Fitting a nanobody to the strands of a bacterial copper-binding protein

The surface this nanobody covers is a patch of beta strands and adjoining loops on a copper-binding protein from a Betaproteobacteria bacterium. It offers exposed backbone, methionines and aromatic rings, and a scattering of charges. Every structure and outcome here comes from computation, and no affinity has been measured.

Target sequence: MEMKGVGADKKSEAQSHKGIGTVKKIDPASGKVTIAHGPIATMKWPAMNMTFTVKDKALLGKFSQDKKVEFEFVEQGSDYLITSVK

Starting nanobody: QVQLQESGGGLVQPGGSLRLSCAASGSTSSVNPFGWYRQDPGKGRELVALILSGGNTGYAGSVKGRFTISRDNAKNTVYLEMSSLKPEDTAVYYCNASRLLRGGGSEHFWGQGTQVTVSS

Residues are numbered sequentially along each chain, with no antibody numbering scheme. At the start, the binder's T57 and Y59 pair backbone to backbone with target T51 and N49, while its L47, L50 and L52 cover a stretch including target W45, M48, M50 and Y80. Each mutant is made from the best design so far and compared with it.

1. What does N32W/S106R do? In the binder's CDR1, N32 only grazes target G77 and S78, and S106 in CDR3 has no lasting partner. The mutant comes out far ahead in the prediction, and both mutations are kept. W32 rests against target S78 and R106 forms a salt bridge with target E75, though L52 leaves target M50. A broad ring and a complementary charge could each help, and their shares cannot be separated.

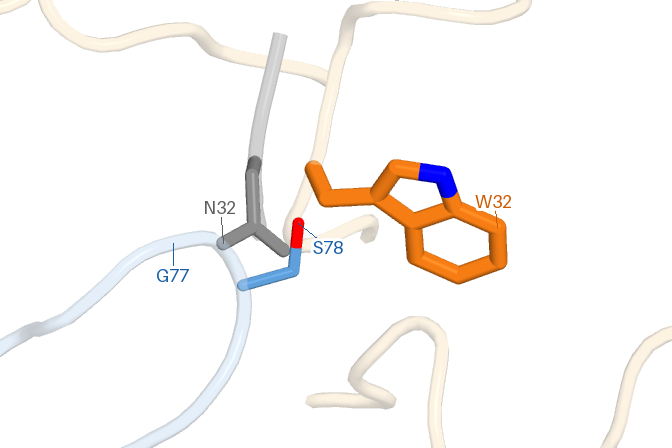
N32W beside target G77 and S78, with the old side chain in gray, the new one in orange and the target in blue. The close-ups each come from a single predicted structure, whose polar contacts are dashed; the text goes by what most predictions agree on, which may be fewer bonds.

2. How does L52N/R106N fare? L52 in CDR2 lies against target S78, D79 and Y80, and R106 holds the salt bridge to target E75. This pair is predicted to bind far more weakly. N52 hydrogen-bonds to the backbone of target S78, but the salt bridge disappears and N56 loses target K32. New polar bonds seem poor compensation for a charge pair and a nonpolar side chain.

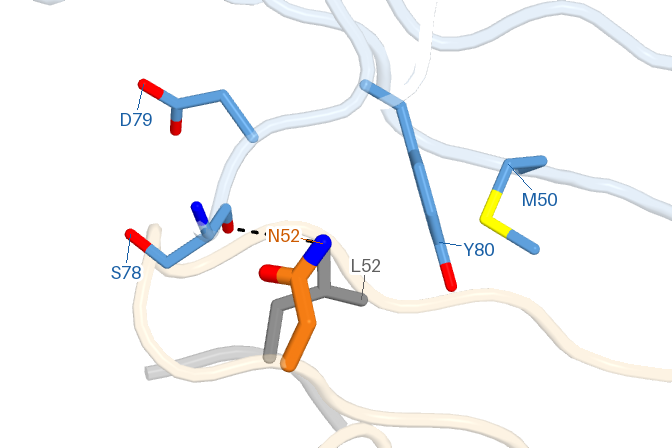
L52N with target M50, S78, D79 and Y80.

3. What about L52P/S53D/G58R/L100F? Besides L52, this changes binder residues with only faint contacts: S53 with target S78, G58 with target M48, N49 and M50, and L100 with target E75. The mutant falls far behind in the prediction, with no reliable placement on the target. Proline could distort CDR2 and arginine could crowd the interface, but no single cause can be assigned.

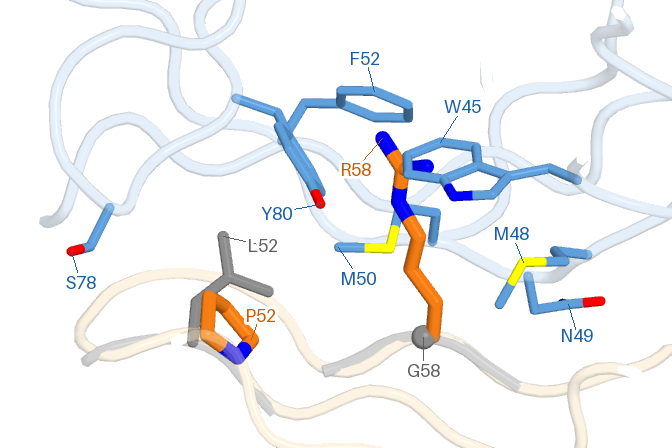
G58R and L52P overlaid on the earlier design's pose, near target M48, M50 and Y80.

4. What happens with L100F alone? The leucine, in CDR3, just brushes target E75. Predicted binding is weaker. The phenylalanine gets no better hold on E75, so its bulk apparently buys nothing there. The binder's L50 gains contact with target M50, and the contacts leave the decline unexplained.

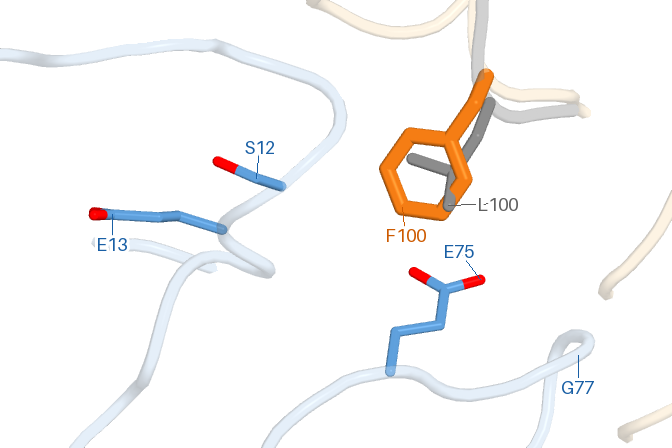
L100F near target S12, E13, E75 and G77.

5. How does S53N compare? This CDR2 serine sits at the fringe of target S78. The mutant comes out behind in the prediction. Asparagine makes fuller contact with S78, so the contacts give no clear reason, and touching more of the target need not be an advantage.

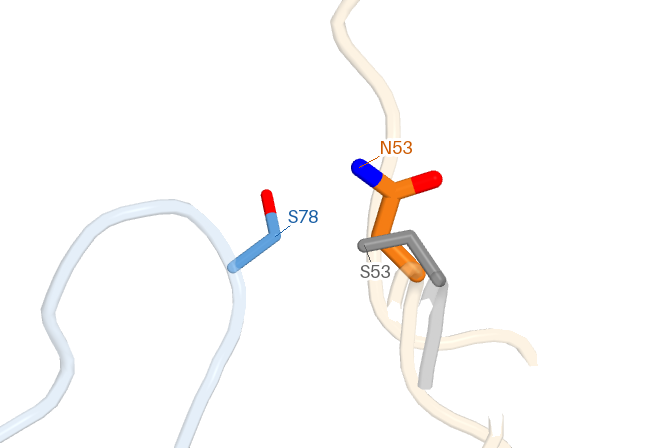
S53N next to target S78.

6. What follows from N56I/G58P/Y59S/L100F? The binder's N56 hydrogen-bonds to target K32 and T53, and Y59 pairs with the backbone of target N49; G58 and L100 make glancing contacts. Binding is predicted to be much weaker, and no dependable complex emerges. Isoleucine cannot make asparagine's side-chain hydrogen bonds and proline suits strands poorly, so several mutations may contribute.

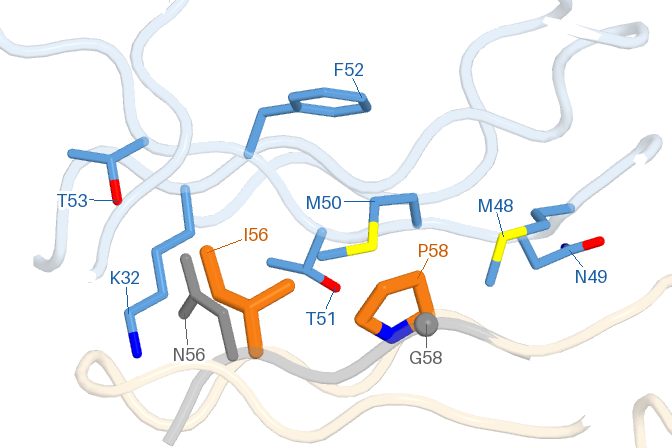
N56I and G58P overlaid on the earlier design's pose, near target K32 and M48 through T53.

7. Where does G58A/L100I land? G58 skims target M48, N49 and M50, and L100 skims target E75. The mutant lands far behind in the prediction, without a trustworthy pose. Both changes are chemically modest, but G58 sits between the binder's strand-pairing residues, where even a methyl group might matter.

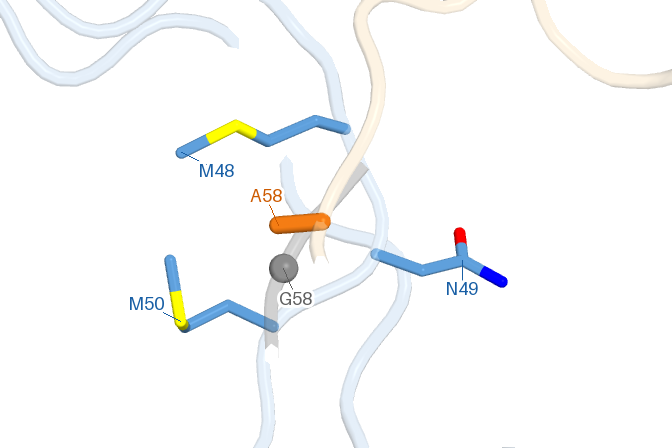
G58A beside target M48, N49 and M50.

8. And G58R by itself? It puts a long, charged side chain where the binder's glycine lies close to target M48, N49 and M50. The mutant is predicted to bind far more weakly, and its position on the target is uncertain. This mutation alone is enough for a large loss, plausibly because arginine has no room there.

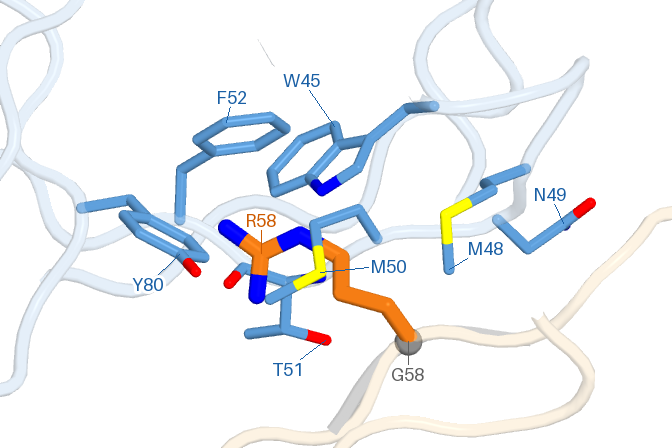
G58R overlaid on the earlier design's pose, near target W45, M48, N49 and M50.

9. What does G54S bring? This CDR2 glycine has only slight contact with target K32 and D79. The serine version comes out ahead in the prediction and becomes the best design so far. S54 touches and hydrogen-bonds to target D79, and S53 bonds to the backbone of target S78, though L52 leaves that residue. A small hydroxyl probably suits this polar edge.

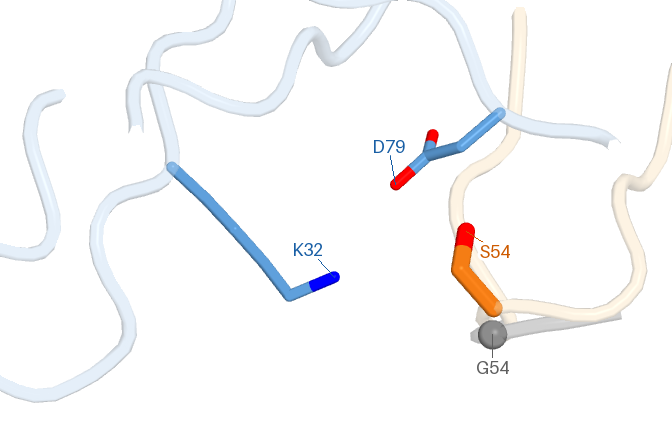
G54S with target K32 and D79.

10. What comes of P33F/T57I/S98R/H108T? The binder's P33 grazes target E75 and Y80, T57 pairs with the backbone of target T51, and S98 and H108 in CDR3 have no lasting contacts. The mutant is predicted to bind more tightly, and all four mutations carry forward. I57 keeps the pairing, F33 and R98 only brush target Y80, and T108 stays clear. The pose shifts, bringing W32 against target E75 and Y80 and L50 against target M50, while the new S53 and S54 hydrogen bonds vanish. Better seating may explain the gain, but no one mutation can be credited.

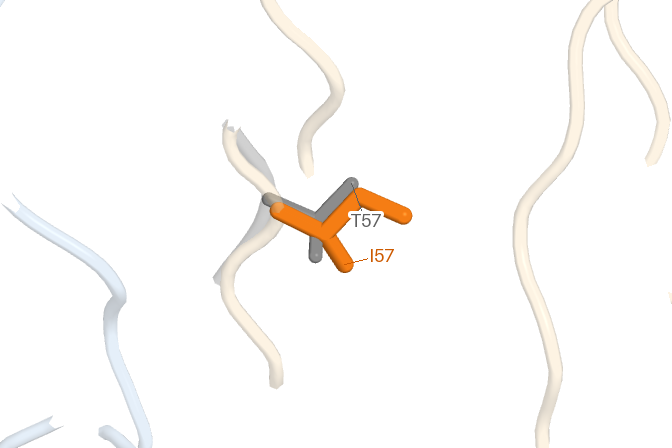
T57I, with no target residue close enough to be drawn.

11. How about F33E/L52F/I57T/G103R? The binder's F33 brushes target Y80, L52 rests on target D79 and Y80, I57 pairs with target T51, and G103 in CDR3 has no regular partner. The prediction puts this mutant far behind and offers no convincing pose. A ring at 52 may be too bulky, or glutamate at 33 unwelcome near the target's acidic residues.

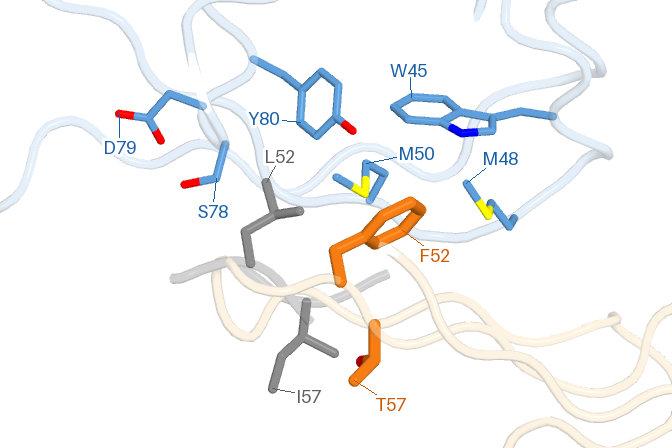
L52F and I57T near target W45, M48, M50, D79 and Y80.

12. What is the effect of W32N/F33Q/I57T/G103S? The binder's W32 covers target E75, S78 and Y80, with F33 just reaching Y80; I57 pairs with target T51 and G103 is unengaged. Weaker binding is predicted. N32 hydrogen-bonds to target E75 and the G77 backbone, Q33 bonds to target Y80, and T57 keeps the pairing. These bonds may be worth less than the aromatic cover they replace, though S54 also loses a backbone bond to target K32.

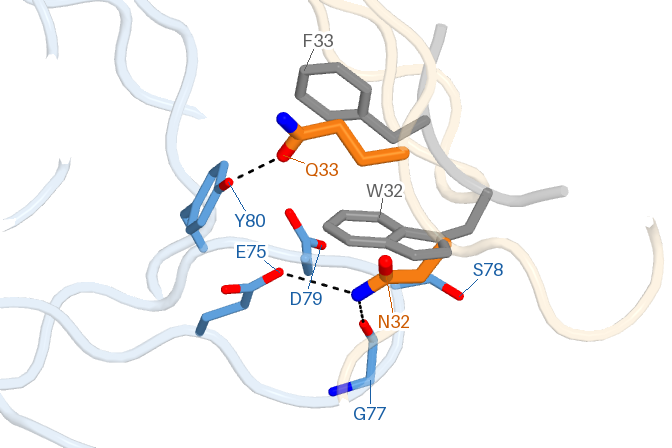
W32N and F33Q with target E75, G77, S78, D79 and Y80.

13. What does W32N/N56Q show? W32 lies across target E75, S78 and Y80, and N56 now hydrogen-bonds to target K32, T53 and D79. The mutant comes out well behind in the prediction, by a large margin. N32 bonds only to the backbone of target G77. Q56 keeps target T53 but trades K32 for the backbones of T51 and Y80. Glutamine's extra length may misplace its amide, adding to any cost of removing tryptophan.

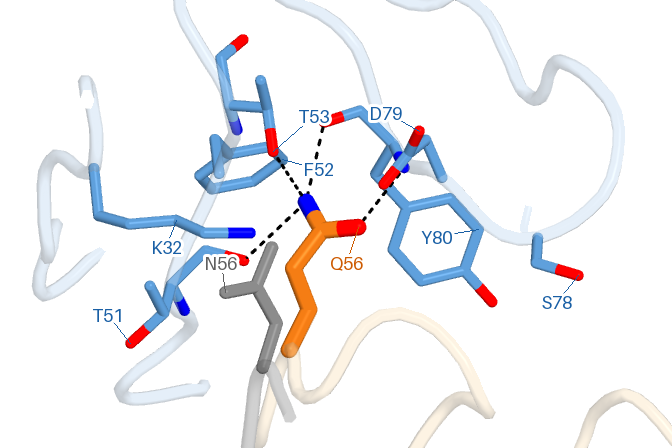
N56Q among target K32, T51, F52, T53, D79 and Y80.

14. How does G58A do on its own? The binder's glycine still sits lightly against target M48, N49 and M50. Predicted binding is far weaker. Alanine presses on target M48 and the pose shifts: R98 gains a salt bridge with target E75, but S54 and N56 lose their bonds to target K32. A single methyl group seems enough to lever CDR2 out of place.

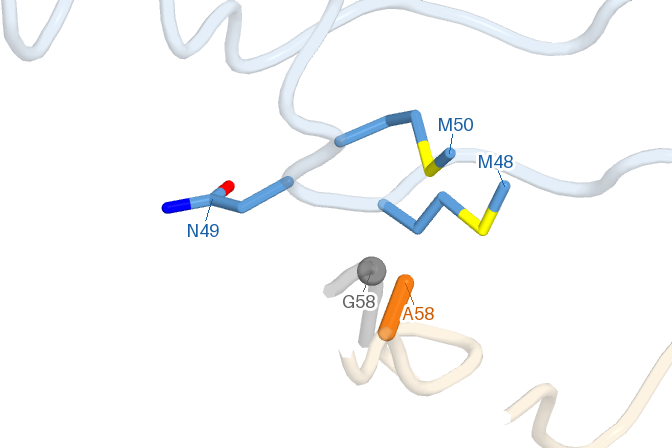
G58A with target M48, N49 and M50.

15. What of G58Y/G105W? Aromatic rings replace the binder's G58, beside target M48 through M50, and G105, a CDR3 residue with no stable contact. The mutant trails far behind in the prediction, and no credible binding arrangement appears. Crowding at 58 would fit the alanine and arginine results, although W105 may contribute.

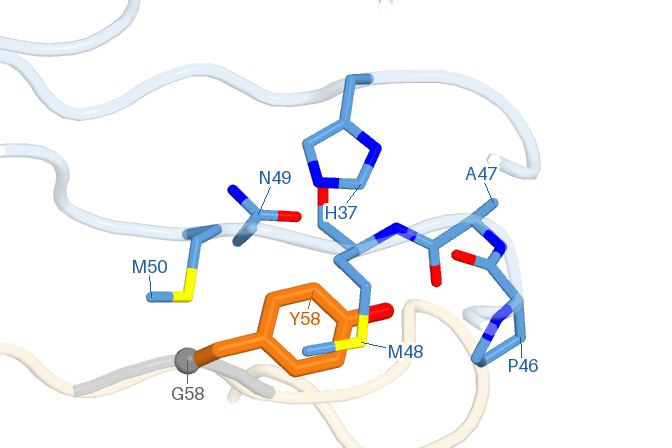
G58Y overlaid on the earlier design's pose, near target H37 and P46 through M50.

16. How does W32G/F33Y/L50I/G104S turn out? The binder's W32 covers target E75, S78 and Y80, and L50 meets target M50; F33 and G104 graze target Y80 and K11, respectively. It is predicted to bind more weakly. G32 scarcely reaches target S78, I50 meets target W45 and M48 instead, Y33 stays marginal and S104 has no lasting contact. Losing the tryptophan's surface is a plausible cause, though it is not isolated.

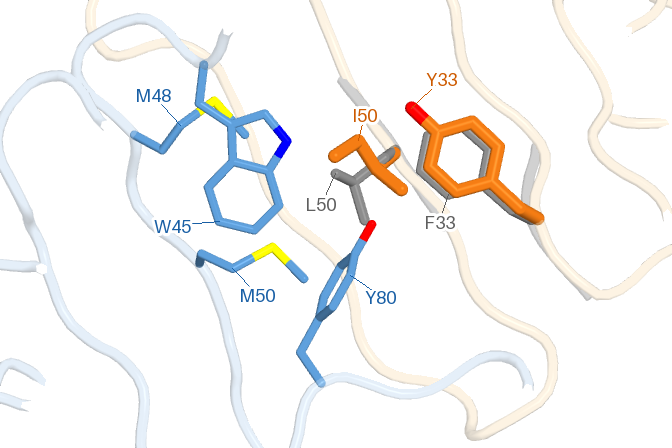
L50I and F33Y near target W45, M48, M50 and Y80.

17. What happens with N56Q/R106T? N56 bonds to target K32, T53 and D79, while R106 pairs with target E75 and bonds to the G77 backbone. The prediction places the mutant far behind. Q56 makes only faint contacts, and T106 keeps a hydrogen bond to target E75 without the charge pairing. Loosening both polar anchors probably accounts for the drop.

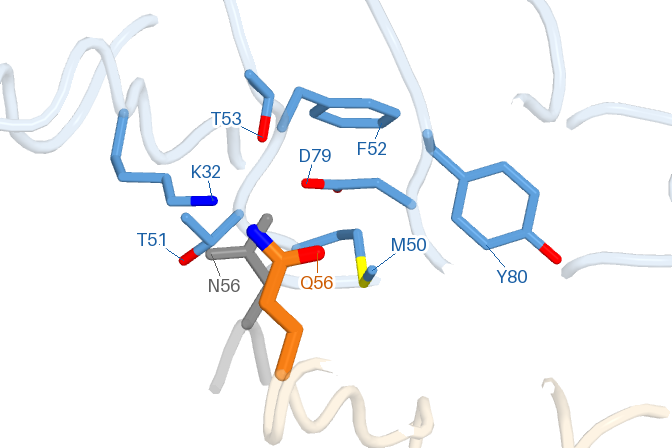
N56Q near target K32, T51, T53, D79 and Y80.

18. What does W32N/I57T/G105R/R106T yield? The binder's W32 and R106 both engage target E75, I57 pairs with target T51, and G105 has no partner. Much weaker binding is predicted. N32 bonds to the backbone of target G77 and T57 keeps the pairing, but neither R105 nor T106 holds on to the target. An arginine one position over apparently cannot stand in for R106.

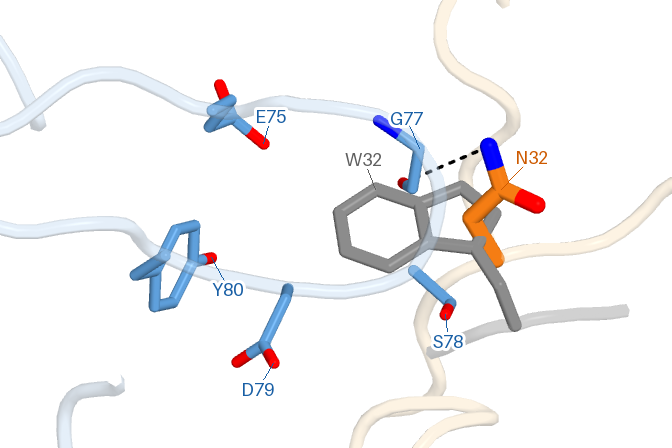
W32N beside target E75, G77, S78 and Y80.

19. And L52R/G105S? The binder's L52 sits against target D79 and Y80, and G105 has no persistent contact. This mutant comes out far behind in the prediction. S105 stays unengaged, while R52 forms a salt bridge with target E75 and hydrogen-bonds to Y80 and the G77 and S78 backbones. Meanwhile W32 loses target E75 and Y80, and N56 its bond to target K32. Arginine seems to make its contacts at its neighbours' expense.

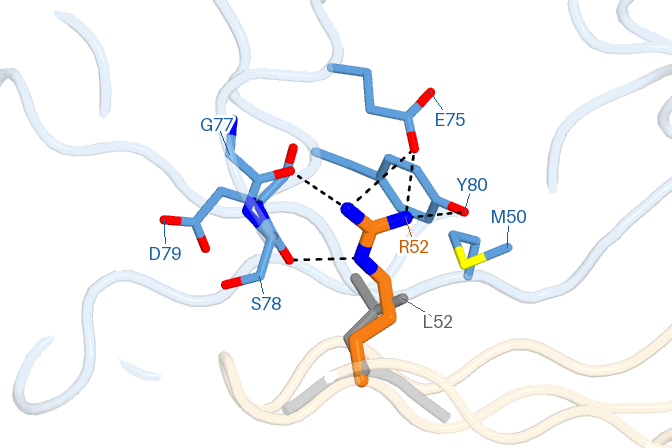
L52R with target E75, G77, S78, D79 and Y80.

The best design overall is mutant 10, carrying N32W/P33F/G54S/T57I/S98R/S106R/H108T. It comes out far ahead of the start in the prediction, with a confidently modelled interface.

Final nanobody: QVQLQESGGGLVQPGGSLRLSCAASGSTSSVWFFGWYRQDPGKGRELVALILSSGNIGYAGSVKGRFTISRDNAKNTVYLEMSSLKPEDTAVYYCNARRLLRGGGRETFWGQGTQVTVSS

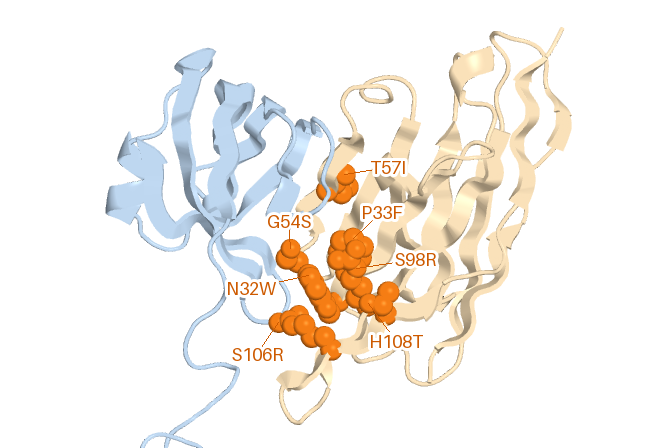
The final complex, with the target in pale blue, the binder in pale orange and side chains that differ from the start as orange spheres.

For this target, the predictions favor a binder that lies closely along the strand at target N49 and T51, pairing through the backbone of its positions 59 and 57. The clearest preference is for glycine between them at 58, where every replacement tried comes with a large predicted loss. The binder's leucines at 47, 50 and 52 supply nonpolar cover for target W45, M48, M50 and Y80.

Around that core, the favored designs have asparagine at 56 to bond with target K32, T53 and D79, a small serine at 54, tryptophan at 32 over target E75, S78 and Y80, and arginine at 106 to pair with E75. The evidence for 32, 52, 56 and 106 comes from combined mutations, so it is less direct. The predictions argue against any side chain at 58, a longer amide at 53 or 56, phenylalanine at 100, and trading L52 or W32 for polar residues, even when the trade adds hydrogen bonds.